Scientist: The target is a RelE/ParE family toxin from Pseudomonadota, the toxin half of a bacterial toxin-antitoxin pair. Its sequence, possibly one domain of the protein, is: MFRLFVHADAEADLERLWDDKPEAAARIAALLEELEGNQDLLDRLTQHEFGSQSSADFHVSKWQALWKKGKDLWRLKVWALERRNLRYRVVYAFIPGKAHYYVLGIAPRTFDYDPSHELSQRILRAYQTL
The binder is an antibody Fv, and the starting heavy chain (HC) and light chain (LC) are: VH: EVQLVESGGGLVQPGGSLRLSCAASGFDLDLLRTHWVRQAPGKGLEWVGWIKMSSGSTDYADSVKGRFTISADTSKNTAYLQMNSLRAEDTAVYYCARIYLGHDYWGQGTLVTVSS VL: DIQMTQSPSSLSASVGDRVTITCRASQDIDNKLAWYQQKPGKAPKLLIYSASRLKSGVPSRFSGSGSGTDFTLTISSLQPEDFATYYCQQSFNFRLTFGQGTKVEIK

This is the structural model for those sequences.
């Protein structure tokens, strides 16, 4: 059975987003709640390019640079936010042996996924504790 | 700024019916589950059920299943609790709530009294 | 159904006391546990979520611990405004099941 957890770092990101862009925060929270209650949707979170059509609720993609280095890290695009130009990404890890997903951060659109970036390093440190 | 307001409470005889409303304001959020929670006088909190407004999905406590129906009008950002076949033990303050992680929104409650 | 058993059902304490309230779930609920404070005539107020996360604005004298089936709320130094009823609540299956409550009264 798949399970979804929100890491403290991601909770802090979401708290800041509630203050800054409450509509975006609310829609991310609602998506996370939907994922928690839906095993089929959780199974999709490791399917690269799931939801690439904007009729889906979300789009899944690998964090390619870290994935190639054996880090099971993923990005989630929220189509409702994309349509509103509130282009945030949910960054998460999958731990196969436990069937656990961990949300590790909420990244702004301007984040370039460079592994040397401060946010990337924060996410990697959180990942290493899983 | 975010507010939930319950309405529709009152006195009703056993076997009667009553519809409660939960109007939300200050936030475009019909995607989180809206919960109904009740509290009988001098007693603890009891979950009644929820609706997920985006899908119309619902769930109910066993104590009310078959008698209570939760519905929503997303255009009004309002959830409803239709209570049928009311019993004395349904007497309570009824709250609606929206809760996720560190964010909880509760109304101030509406009293339902079921008495002969 | 997940049952939440809370202990004690009531306690008497003085200002400055350390207060501990426990909650046991009938099955493993991971960290899907919240603690609420309620005063008469008011809606419940969230204190702790995800077992140990303090809600913003809640005083640091409140803390939560535990995972799985056994959970604890601690008030490190009781203040006059803390005399209230406290509830644990699970959300593992979205059926917000509450414990029966713990009334904290002035001694």
């Amino acid at each position: 059975m798949f399970r979804l957890f929100v890491h403290a770092d991601a909770e802090a990101d979401l708290e800041r987003l509630w203050d800054d862009k409450p509509e975006a925060a609310a829609r991310i929270a609602a998506l996370l709640e939907e994922l928690e209650g839906n095993q089929d949707l959780l199974d999709r979170l490791t399917q690269h390019e799931f939801g690439s059509q904007s009729s889906a609720d979300f789009h899944v993609s690998k964090w390619q640079a870290l994935w190639k280095k054996g880090k099971d890290l993923w990005r989630l695009k929220v189509w409702a936010l994309e349509r509103r130009n509130l282009r945030y990404r949910v960054v998460y890890a999958f731990i196969p042996g436990k069937a656990h997903y961990y949300v590790l951060g909420i990244a702004p659109r301007t984040f370039d996924y460079d592994p040397s970036h401060e946010l990337s390093q924060r996410i990697l440190r959180a990942y290493q504790t899983l | 700024e975010v507010q939930l307001v319950e309405s529709g409470g009152g006195l009703v005889q056993p076997g009667g019916s009553l519809r409660l409303s939960c109007a939300a304001s200050g936030f475009d959020l019909d995607l989180l589950r809206t919960h109904w929670v009740r509290q009988a006088p001098g007693k603890g909190l009891e979950w009644v059920g929820w609706i997920k407004m985006s899908s119309g999905s619902t769930d109910y406590a066993d104590s009310v299943k078959g008698r209570f129906t939760i519905s929503a009008d997303t255009s009004k950002n309002t959830a409803y609790l239709q209570m049928n076949s009311l019993r004395a033990e349904d007497t309570a303050v009824y709250y609606c709530a929206r809760i996720y992680l560190g964010h909880d929104y509760w109304g101030q409650g509406t009293l339902v009294t079921v008495s002969s | 159904d997940i049952q939440m058993t809370q202990s004690p059902s009531s306690l008497s304490a003085s200002v400055g006391d350390r207060v501990t309230i426990t909650c046991r779930a009938s099955q493993d609920i991971d960290n899907k546990l919240a603690w609420y404070q309620q005063k008469p005539g008011k809606a419940p107020k969230l204190l702790i979520y995800s077992a140990s996360r303090l809600k913003s604005g809640v005083p640091s004298r409140f803390s939560g611990s535990g995972s799985g089936t056994d959970f604890t709320l601690t008030i490190s130094s009781l203040q006059p405004e803390d005399f209230a009823t406290y509830y644990c609540q699970q959300s593992f299956n979205f059926r917000l099941t509450f414990g029966q409550g713990t009334k904290v009264e002035i001694k």
Where does the binder sit?

Colleague: Mostly on the target's helices, in the predicted structure. I number each chain straight along its sequence and tag binder residues HC or LC; untagged residues belong to the target. The surface is strongly acidic, with Glu11, Glu15, Glu33, Glu34 and Glu36, and has a greasy strip of Ala26, Ala29, Ala30 and Leu32, with Trp18 nearby. At one edge, strand residues Arg3 and Phe5 add a positive charge and an aromatic ring. In the starting pose, HC Arg33 pairs with Glu33, HC Lys52 with Glu34, and HC Tyr100 lies among Ala29, Leu32, Glu33 and Glu36.

Scientist: How far can I trust the effects you describe?

Colleague: Structures and effects alike are computed: each effect comes from a structure prediction model's score for the interface, and no experiment has confirmed any of them.

Scientist: Start with a double variant, HC Tyr100Glu with LC Asp30Gln. Does it reduce binding to the target?

Colleague: Yes, it is predicted to reduce it, by a large margin. In the parent, HC Tyr100, in CDR-H3, rests against Ala29, Leu32, Glu33 and Glu36 and hydrogen-bonds to Glu36. LC Asp30, in CDR-L1, forms a salt bridge with Arg3 and touches Phe5. The model finds no reliable pose for the variant, so there are no new contacts to read. A glutamate at HC 100 would probably be repelled by Glu33 and Glu36, but the pair can't be separated. The parent stays as it is.

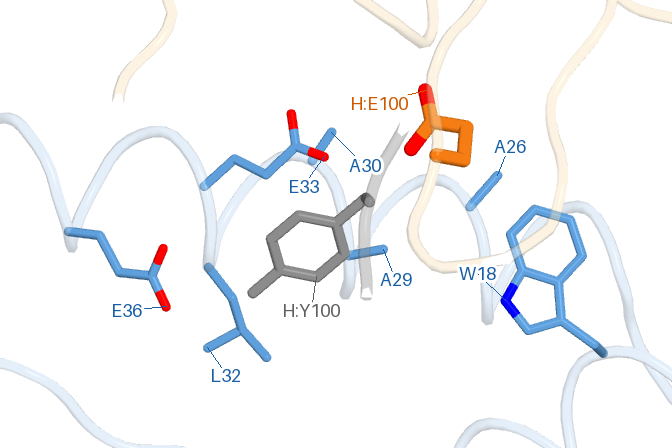
HC Tyr100Glu, with the old side chain in gray, the new one in orange and target residues Trp18, Ala26, Ala29, Ala30, Leu32, Glu33 and Glu36 in blue. Dashes in these pictures mark polar contacts in a single prediction; the description keeps to bonds found in a majority of the models.

Scientist: Next, HC Gly102Ser, also in CDR-H3. Does this variant bind more tightly than the parent?

Colleague: Yes, tighter binding is predicted. HC Gly102 lies near Glu15 but makes little contact; HC Ser102 settles against it. LC Arg53 also moves its salt bridge from Glu11 to Glu15. A small polar side chain plausibly suits this acidic spot better than none. HC Gly102Ser is carried forward into the new parent.

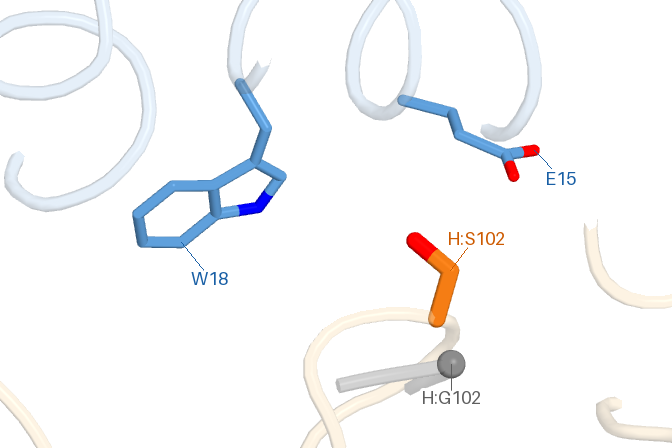
HC Gly102Ser beside target residues Glu15 and Trp18.

Scientist: How would you rate LC Asn31Asp as a modification?

Colleague: Neutral, most likely. LC Asn31, in CDR-L1, only grazes Phe5, while LC Asp31 sits firmly against it. Meanwhile, two salt bridges drop out of the pose: LC Lys32 with Glu36 and LC Arg53 with Glu15. The gain and the losses may cancel. The parent is unchanged.

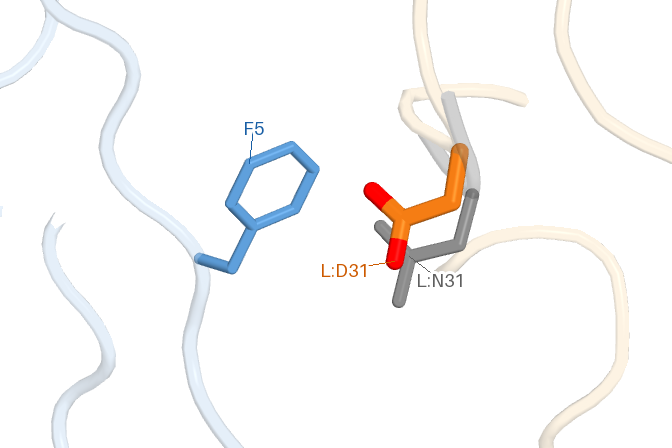
LC Asn31Asp beside the target's Phe5.

Scientist: Take LC Asn31Asp again, now together with HC His103Arg. Is that a neutral change as far as binding goes?

Colleague: Yes, neutral by prediction. HC His103, in CDR-H3, lies against Trp18. HC Arg103 keeps that contact and adds a salt bridge to Glu15, while LC Asp31 again rests on Phe5. The extra charge pairing makes sense next to an acid, yet the contacts don't explain why it brings no net benefit. The parent still has HC His103 and LC Asn31.

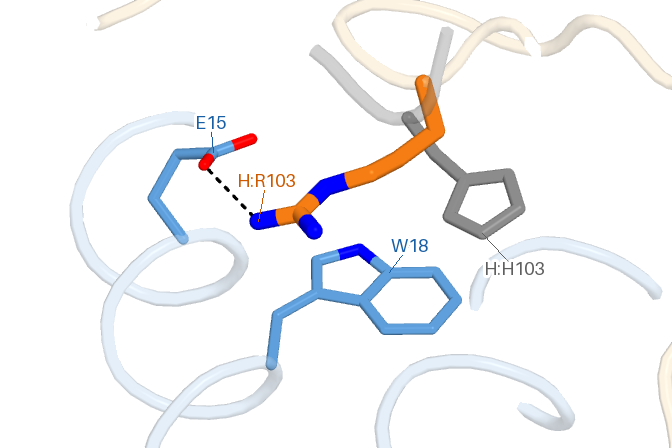
HC His103Arg beside target residues Glu15 and Trp18.

Scientist: Should HC Leu31Phe be avoided?

Colleague: Not necessarily; the prediction is neutral. HC Leu31, in CDR-H1, touches Ala26. The larger HC Phe31 reaches Arg27 and Ala30 instead, but LC Arg53 loses its salt bridge with Glu15. Either greasy side chain seems acceptable against this alanine-rich stretch. HC Leu31 stays in the parent.

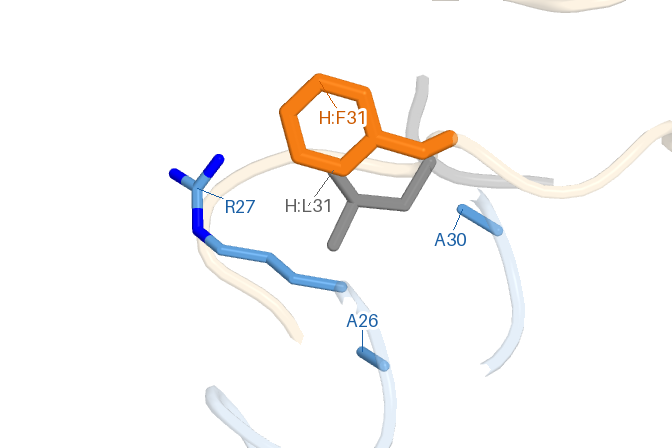
HC Leu31Phe beside target residues Ala26, Arg27 and Ala30.

Scientist: Now a fourfold variant: HC Arg33Asn, HC Lys52Arg, HC Tyr100Leu and LC Ser56Leu. Does it reduce binding?

Colleague: Yes, with a large predicted drop. In the parent, HC Arg33 holds Glu33 through a salt bridge, packing and a hydrogen bond from its own backbone. HC Lys52 pairs with Glu34, HC Tyr100 has its packing and its hydrogen bond to Glu36, and the backbone of LC Ser56 hydrogen-bonds to Glu15. The model can't place the variant reliably. Asparagine has no charge to offer Glu33, and leucine can't hydrogen-bond to Glu36 through its side chain, so either could contribute; nothing here isolates them. The parent is kept.

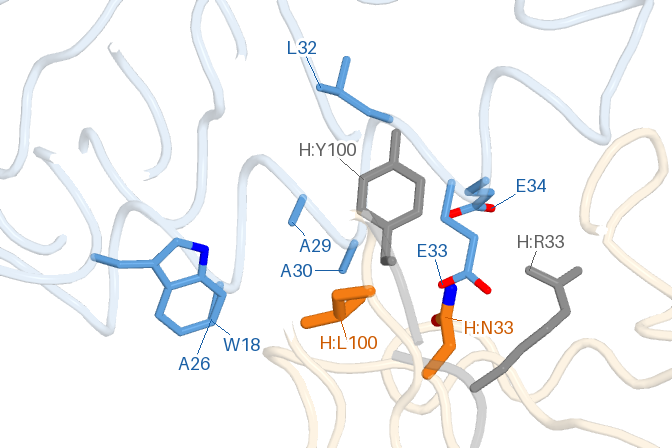
HC Tyr100Leu and HC Arg33Asn beside target residues Trp18, Ala26, Ala29, Ala30, Leu32, Glu33 and Glu34.

Scientist: What about HC Leu101Ile with LC Tyr49Phe? Is the variant a tighter binder than the parent?

Colleague: No; weaker binding is predicted. HC Leu101, in CDR-H3, touches Val6 and Glu11, and isoleucine keeps both contacts. LC Tyr49, a framework residue, sits against Glu11 and hydrogen-bonds to Glu15; phenylalanine keeps the first contact and loses the second. HC Ser102 also loses its packing on Glu15. The contacts don't show which mutation is responsible, so neither is carried forward.

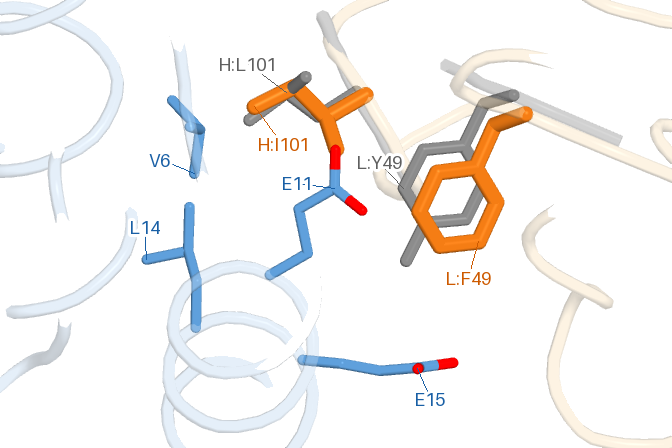
HC Leu101Ile and LC Tyr49Phe beside target residues Val6, Glu11, Leu14 and Glu15.

Scientist: Rate this combination: HC Arg33Ser, LC Arg53Gly, LC Ser56Asp and LC Phe94Tyr.

Colleague: Harmful, most likely, and the predicted loss is large. HC Ser33 still hydrogen-bonds to Glu33 but can't form the salt bridge. LC Gly53 loses the salt bridge to Glu15 that LC Arg53 made, and LC Asp56 loses the backbone hydrogen bond to that same glutamate. LC Tyr94, in CDR-L3, stays on Glu36, leaves Glu33, and gains a hydrogen bond to the backbone of Gly37. Removing two positive charges and adding a negative one probably suits an acidic surface badly, though the individual shares are unknown. The parent stands.

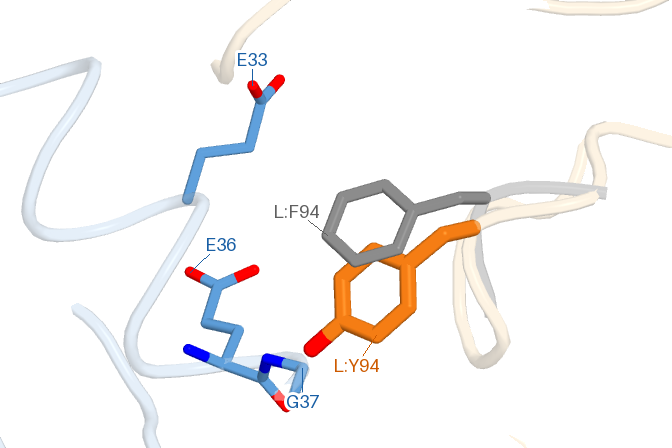
LC Phe94Tyr beside target residues Glu33, Glu36 and Gly37.

Scientist: Consider LC Asp30Gly with LC Phe92Asp. Is that neutral?

Colleague: No, it's predicted to be beneficial. LC Asp30 gives up its salt bridge with Arg3 and its packing on Arg3 and Phe5, and glycine puts little in their place. But LC Asp92, in CDR-L3, now pairs with Arg3, where LC Phe92 only rested against it, and LC Asp28 joins in with a second salt bridge. An acid at LC 92 plausibly suits that arginine, though the two mutations were made together. Both enter the new parent.

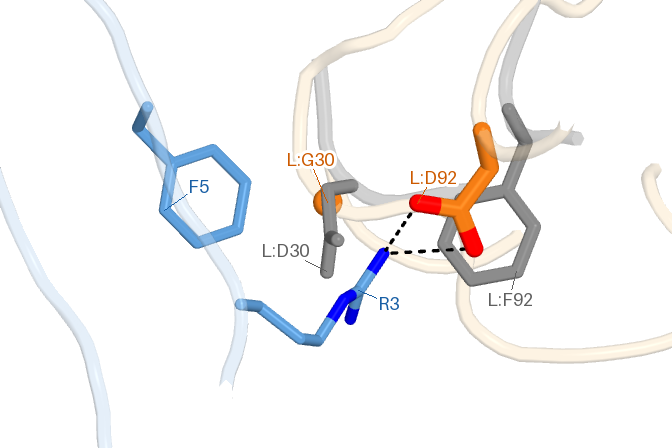
LC Asp30Gly and LC Phe92Asp beside target residues Arg3 and Phe5.

Scientist: Should HC Ile99Met be avoided?

Colleague: Not necessarily; it's predicted to be neutral. HC 99, in CDR-H3, lies at the fringe of Glu33 and makes almost no contact with either side chain. One greasy residue replaces another where little depends on it. The parent keeps isoleucine.

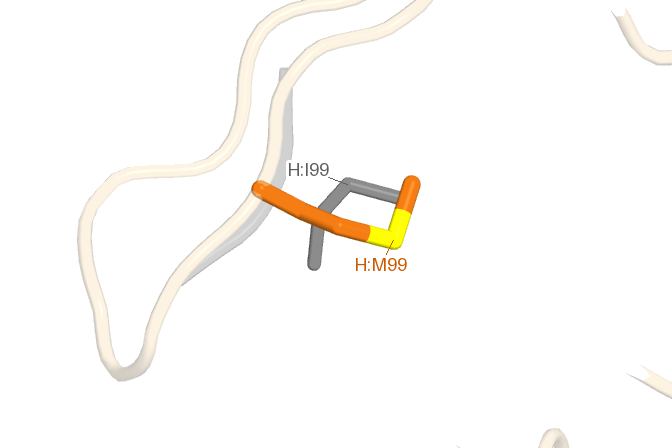
HC Ile99Met, with no target residue close enough to be drawn.

Scientist: Next, HC Tyr100Phe, LC Asp28Pro, LC Gly30Ile and LC Phe94Glu together. Does this reduce binding?

Colleague: Yes, a plain reduction is predicted. HC Phe100 keeps Ala29, Leu32 and Glu33 but loses both its packing on Glu36 and its hydrogen bond to it. LC Pro28 loses the salt bridge to Arg3. LC Ile30 does gain packing on Arg3 and Phe5, while LC Glu94 leaves Glu33 and Glu36 for Gly37. The lost polar contacts may outweigh that gain, but the four can't be ranked. None is kept.

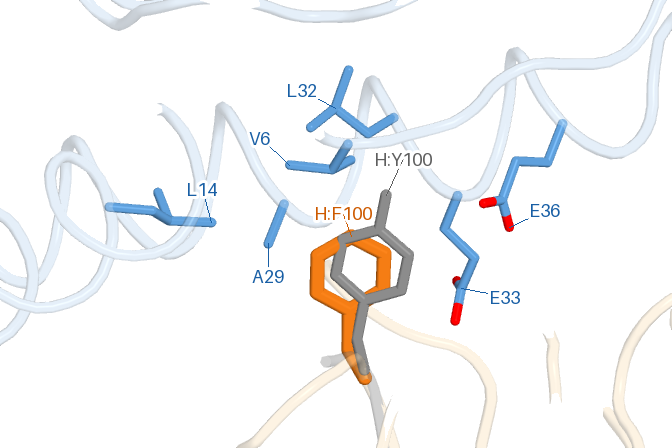
HC Tyr100Phe beside target residues Val6, Leu14, Ala29, Leu32, Glu33 and Glu36.

Scientist: Another set of four: HC His103Arg, LC Gly30Tyr, LC Tyr49Phe and LC Asn93Thr. Does the variant bind more tightly than the parent?

Colleague: Yes, it's predicted to bind more tightly. The clearest new contacts come from LC Tyr30, which rests against Arg3, Phe5 and His100 and hydrogen-bonds to Arg3; glycine made almost none of these. HC Arg103 stays on Trp18, this time without a salt bridge to Glu15. LC Phe49 keeps Glu11 but not the hydrogen bond to Glu15, and LC 93 touches nothing before or after. A large aromatic with a hydroxyl plausibly suits the Arg3 and Phe5 edge, but the credit belongs to the set. All four join the parent.

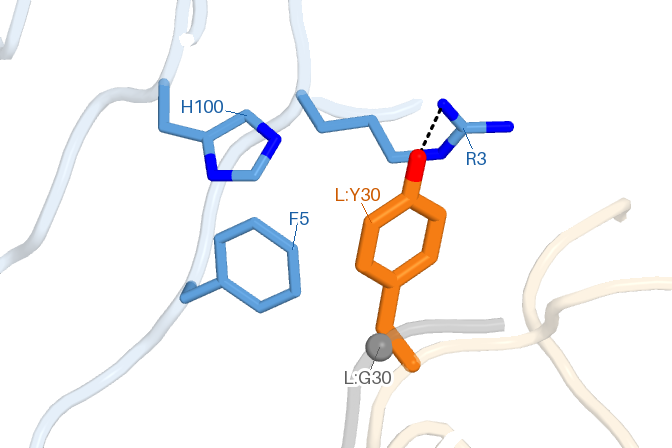
LC Gly30Tyr beside target residues Arg3, Phe5 and His100.

Scientist: On that parent, how do you rate LC Lys32Pro?

Colleague: Harmful, most likely. LC Lys32, in CDR-L1, does three jobs: a salt bridge to Glu36, a hydrogen bond to the backbone of Leu4, and packing on Phe5. Proline does none of them, and LC Tyr30 loses its hydrogen bond to Arg3 as well. As this is a single mutation, the predicted loss belongs to it, probably because the positive charge is gone. Lysine stays.

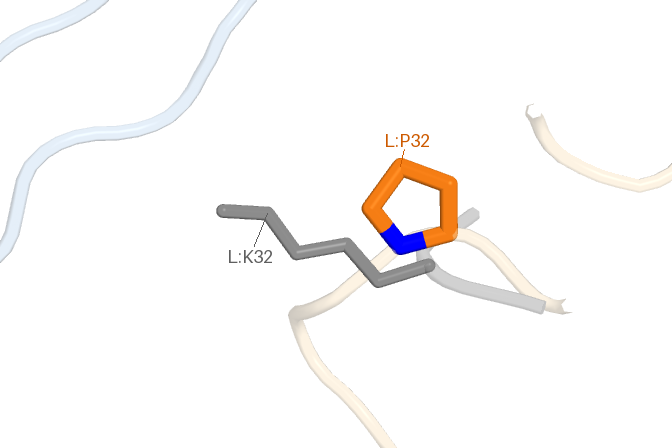
LC Lys32Pro, with the old binder laid onto the new pose and no target residue close enough to be drawn.

Scientist: Is the combination of HC Asp28Gln, HC Tyr100Arg, HC Ser102Asp and HC Arg103Phe neutral?

Colleague: No, it's detrimental, with a large predicted loss. HC Arg100 forms a salt bridge with Glu36 but gives up packing on Ala29 and Glu36. HC Asp102 sits close to Glu11 and Glu15, like charge against like, where HC Ser102 hydrogen-bonds to Glu15. HC Phe103 still covers Trp18, and HC Gln28 loses contact with Ala26. Repulsion at HC 102 is a likely contributor, not a proven one. The parent is unchanged.

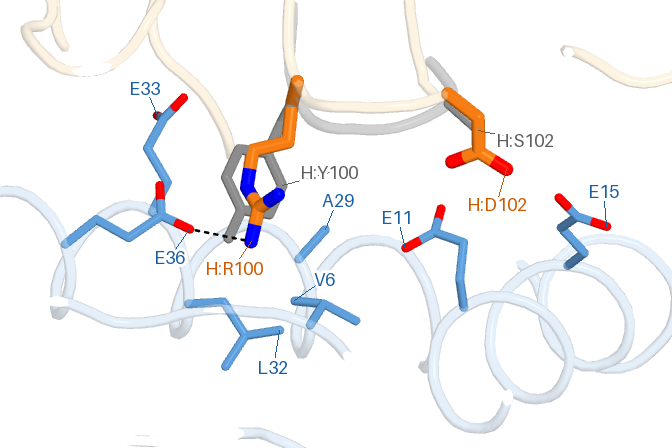
HC Tyr100Arg and HC Ser102Asp beside target residues Val6, Glu11, Glu15, Ala29, Leu32, Glu33 and Glu36.

Scientist: Should HC Tyr105His with LC Phe49Ile be avoided?

Colleague: Not necessarily; binding is predicted to hold. HC Tyr105, in CDR-H3, only skims Trp18, and histidine loses even that. LC Ile49 stays against Glu11 just as phenylalanine does, so little of substance changes. The parent keeps its own residues.

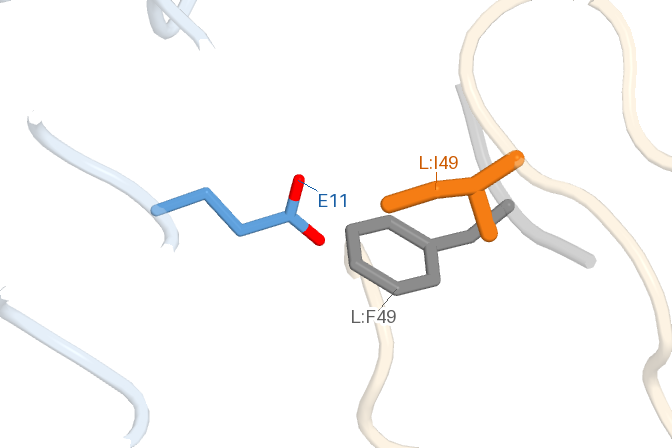
LC Phe49Ile beside the target's Glu11.

Scientist: Does HC Asp28Tyr with LC Ser56Asn reduce binding?

Colleague: No, it's expected to hold. HC Asp28, in CDR-H1, touches Ala26; tyrosine spreads over Pro22, Glu23 and Ala26. LC Asn56 only just approaches Glu15. The contacts don't explain why the wider coverage by HC Tyr28 brings no gain. Neither mutation is adopted.

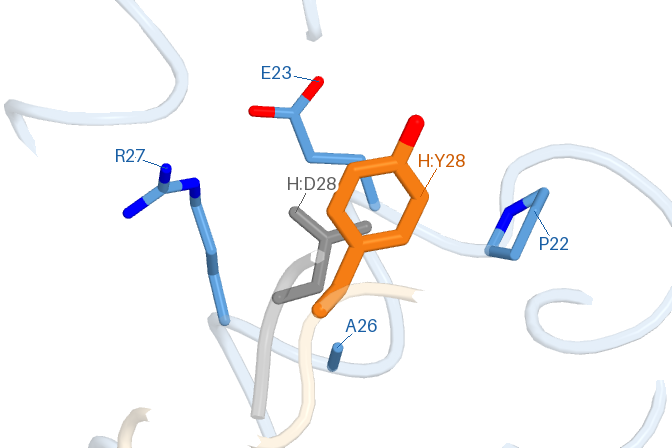
HC Asp28Tyr beside target residues Pro22, Glu23, Ala26 and Arg27.

Scientist: And HC Arg33Ala with HC Arg103Pro: a tighter binder than the parent?

Colleague: No; binding is predicted to be far weaker. HC Ala33 keeps the backbone hydrogen bond to Glu33 but loses the salt bridge and the packing. HC Pro103 still touches Trp18. LC Arg53 regains a salt bridge with Glu15, which evidently doesn't compensate. Loss of the charge at HC 33 is the likelier reason, though the two mutations came together. The parent stands.

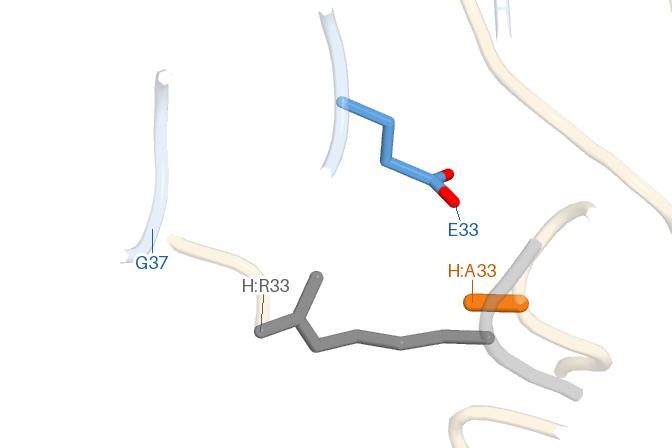
HC Arg33Ala beside target residues Glu33 and Gly37.

Scientist: So which design is best overall, and what sets it apart from the start?

Colleague: The parent that gained HC His103Arg, LC Gly30Tyr, LC Tyr49Phe and LC Asn93Thr, on top of HC Gly102Ser and LC Phe92Asp. It's predicted to bind far better than the starting design. Its sequence is: VH: EVQLVESGGGLVQPGGSLRLSCAASGFDLDLLRTHWVRQAPGKGLEWVGWIKMSSGSTDYADSVKGRFTISADTSKNTAYLQMNSLRAEDTAVYYCARIYLSRDYWGQGTLVTVSS VL: DIQMTQSPSSLSASVGDRVTITCRASQDIYNKLAWYQQKPGKAPKLLIFSASRLKSGVPSRFSGSGSGTDFTLTISSLQPEDFATYYCQQSDTFRLTFGQGTKVEIK

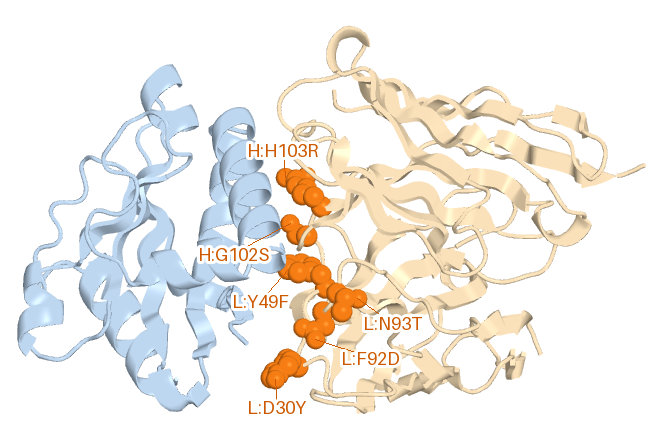
The whole final complex, with the target in pale blue, the binder in pale orange and the side chains that differ from the start as orange spheres.

Scientist: What does this target want from a binder?

Colleague: The predictions favor positive charge facing the acidic helices. LC Lys32 has the cleanest support, since replacing it alone weakens predicted binding. HC Arg33 comes next: all three variants that replace it fall far behind, though always with other mutations alongside. HC 100 favors tyrosine, which combines packing with a hydrogen bond to Glu36; glutamate, leucine, phenylalanine and arginine all appear in weaker variants, again never alone.

At HC 102, a small polar serine is favored over glycine, and an acid there is best avoided. Around Arg3, the predictions favor an acid at LC 92 and tyrosine at LC 30, both with the doubt that comes from combined mutations. HC 31 accepts leucine or phenylalanine, and HC 99 matters little. LC 49 tolerates phenylalanine or isoleucine in the final setting, so its hydrogen bond to Glu15 looks dispensable.

Above all, avoid stripping positive charge from this surface or adding negative charge beside its glutamates. And don't count contacts as gains in themselves: HC Leu31Phe and the variant with HC Asp28Tyr both reach new residues without any predicted benefit.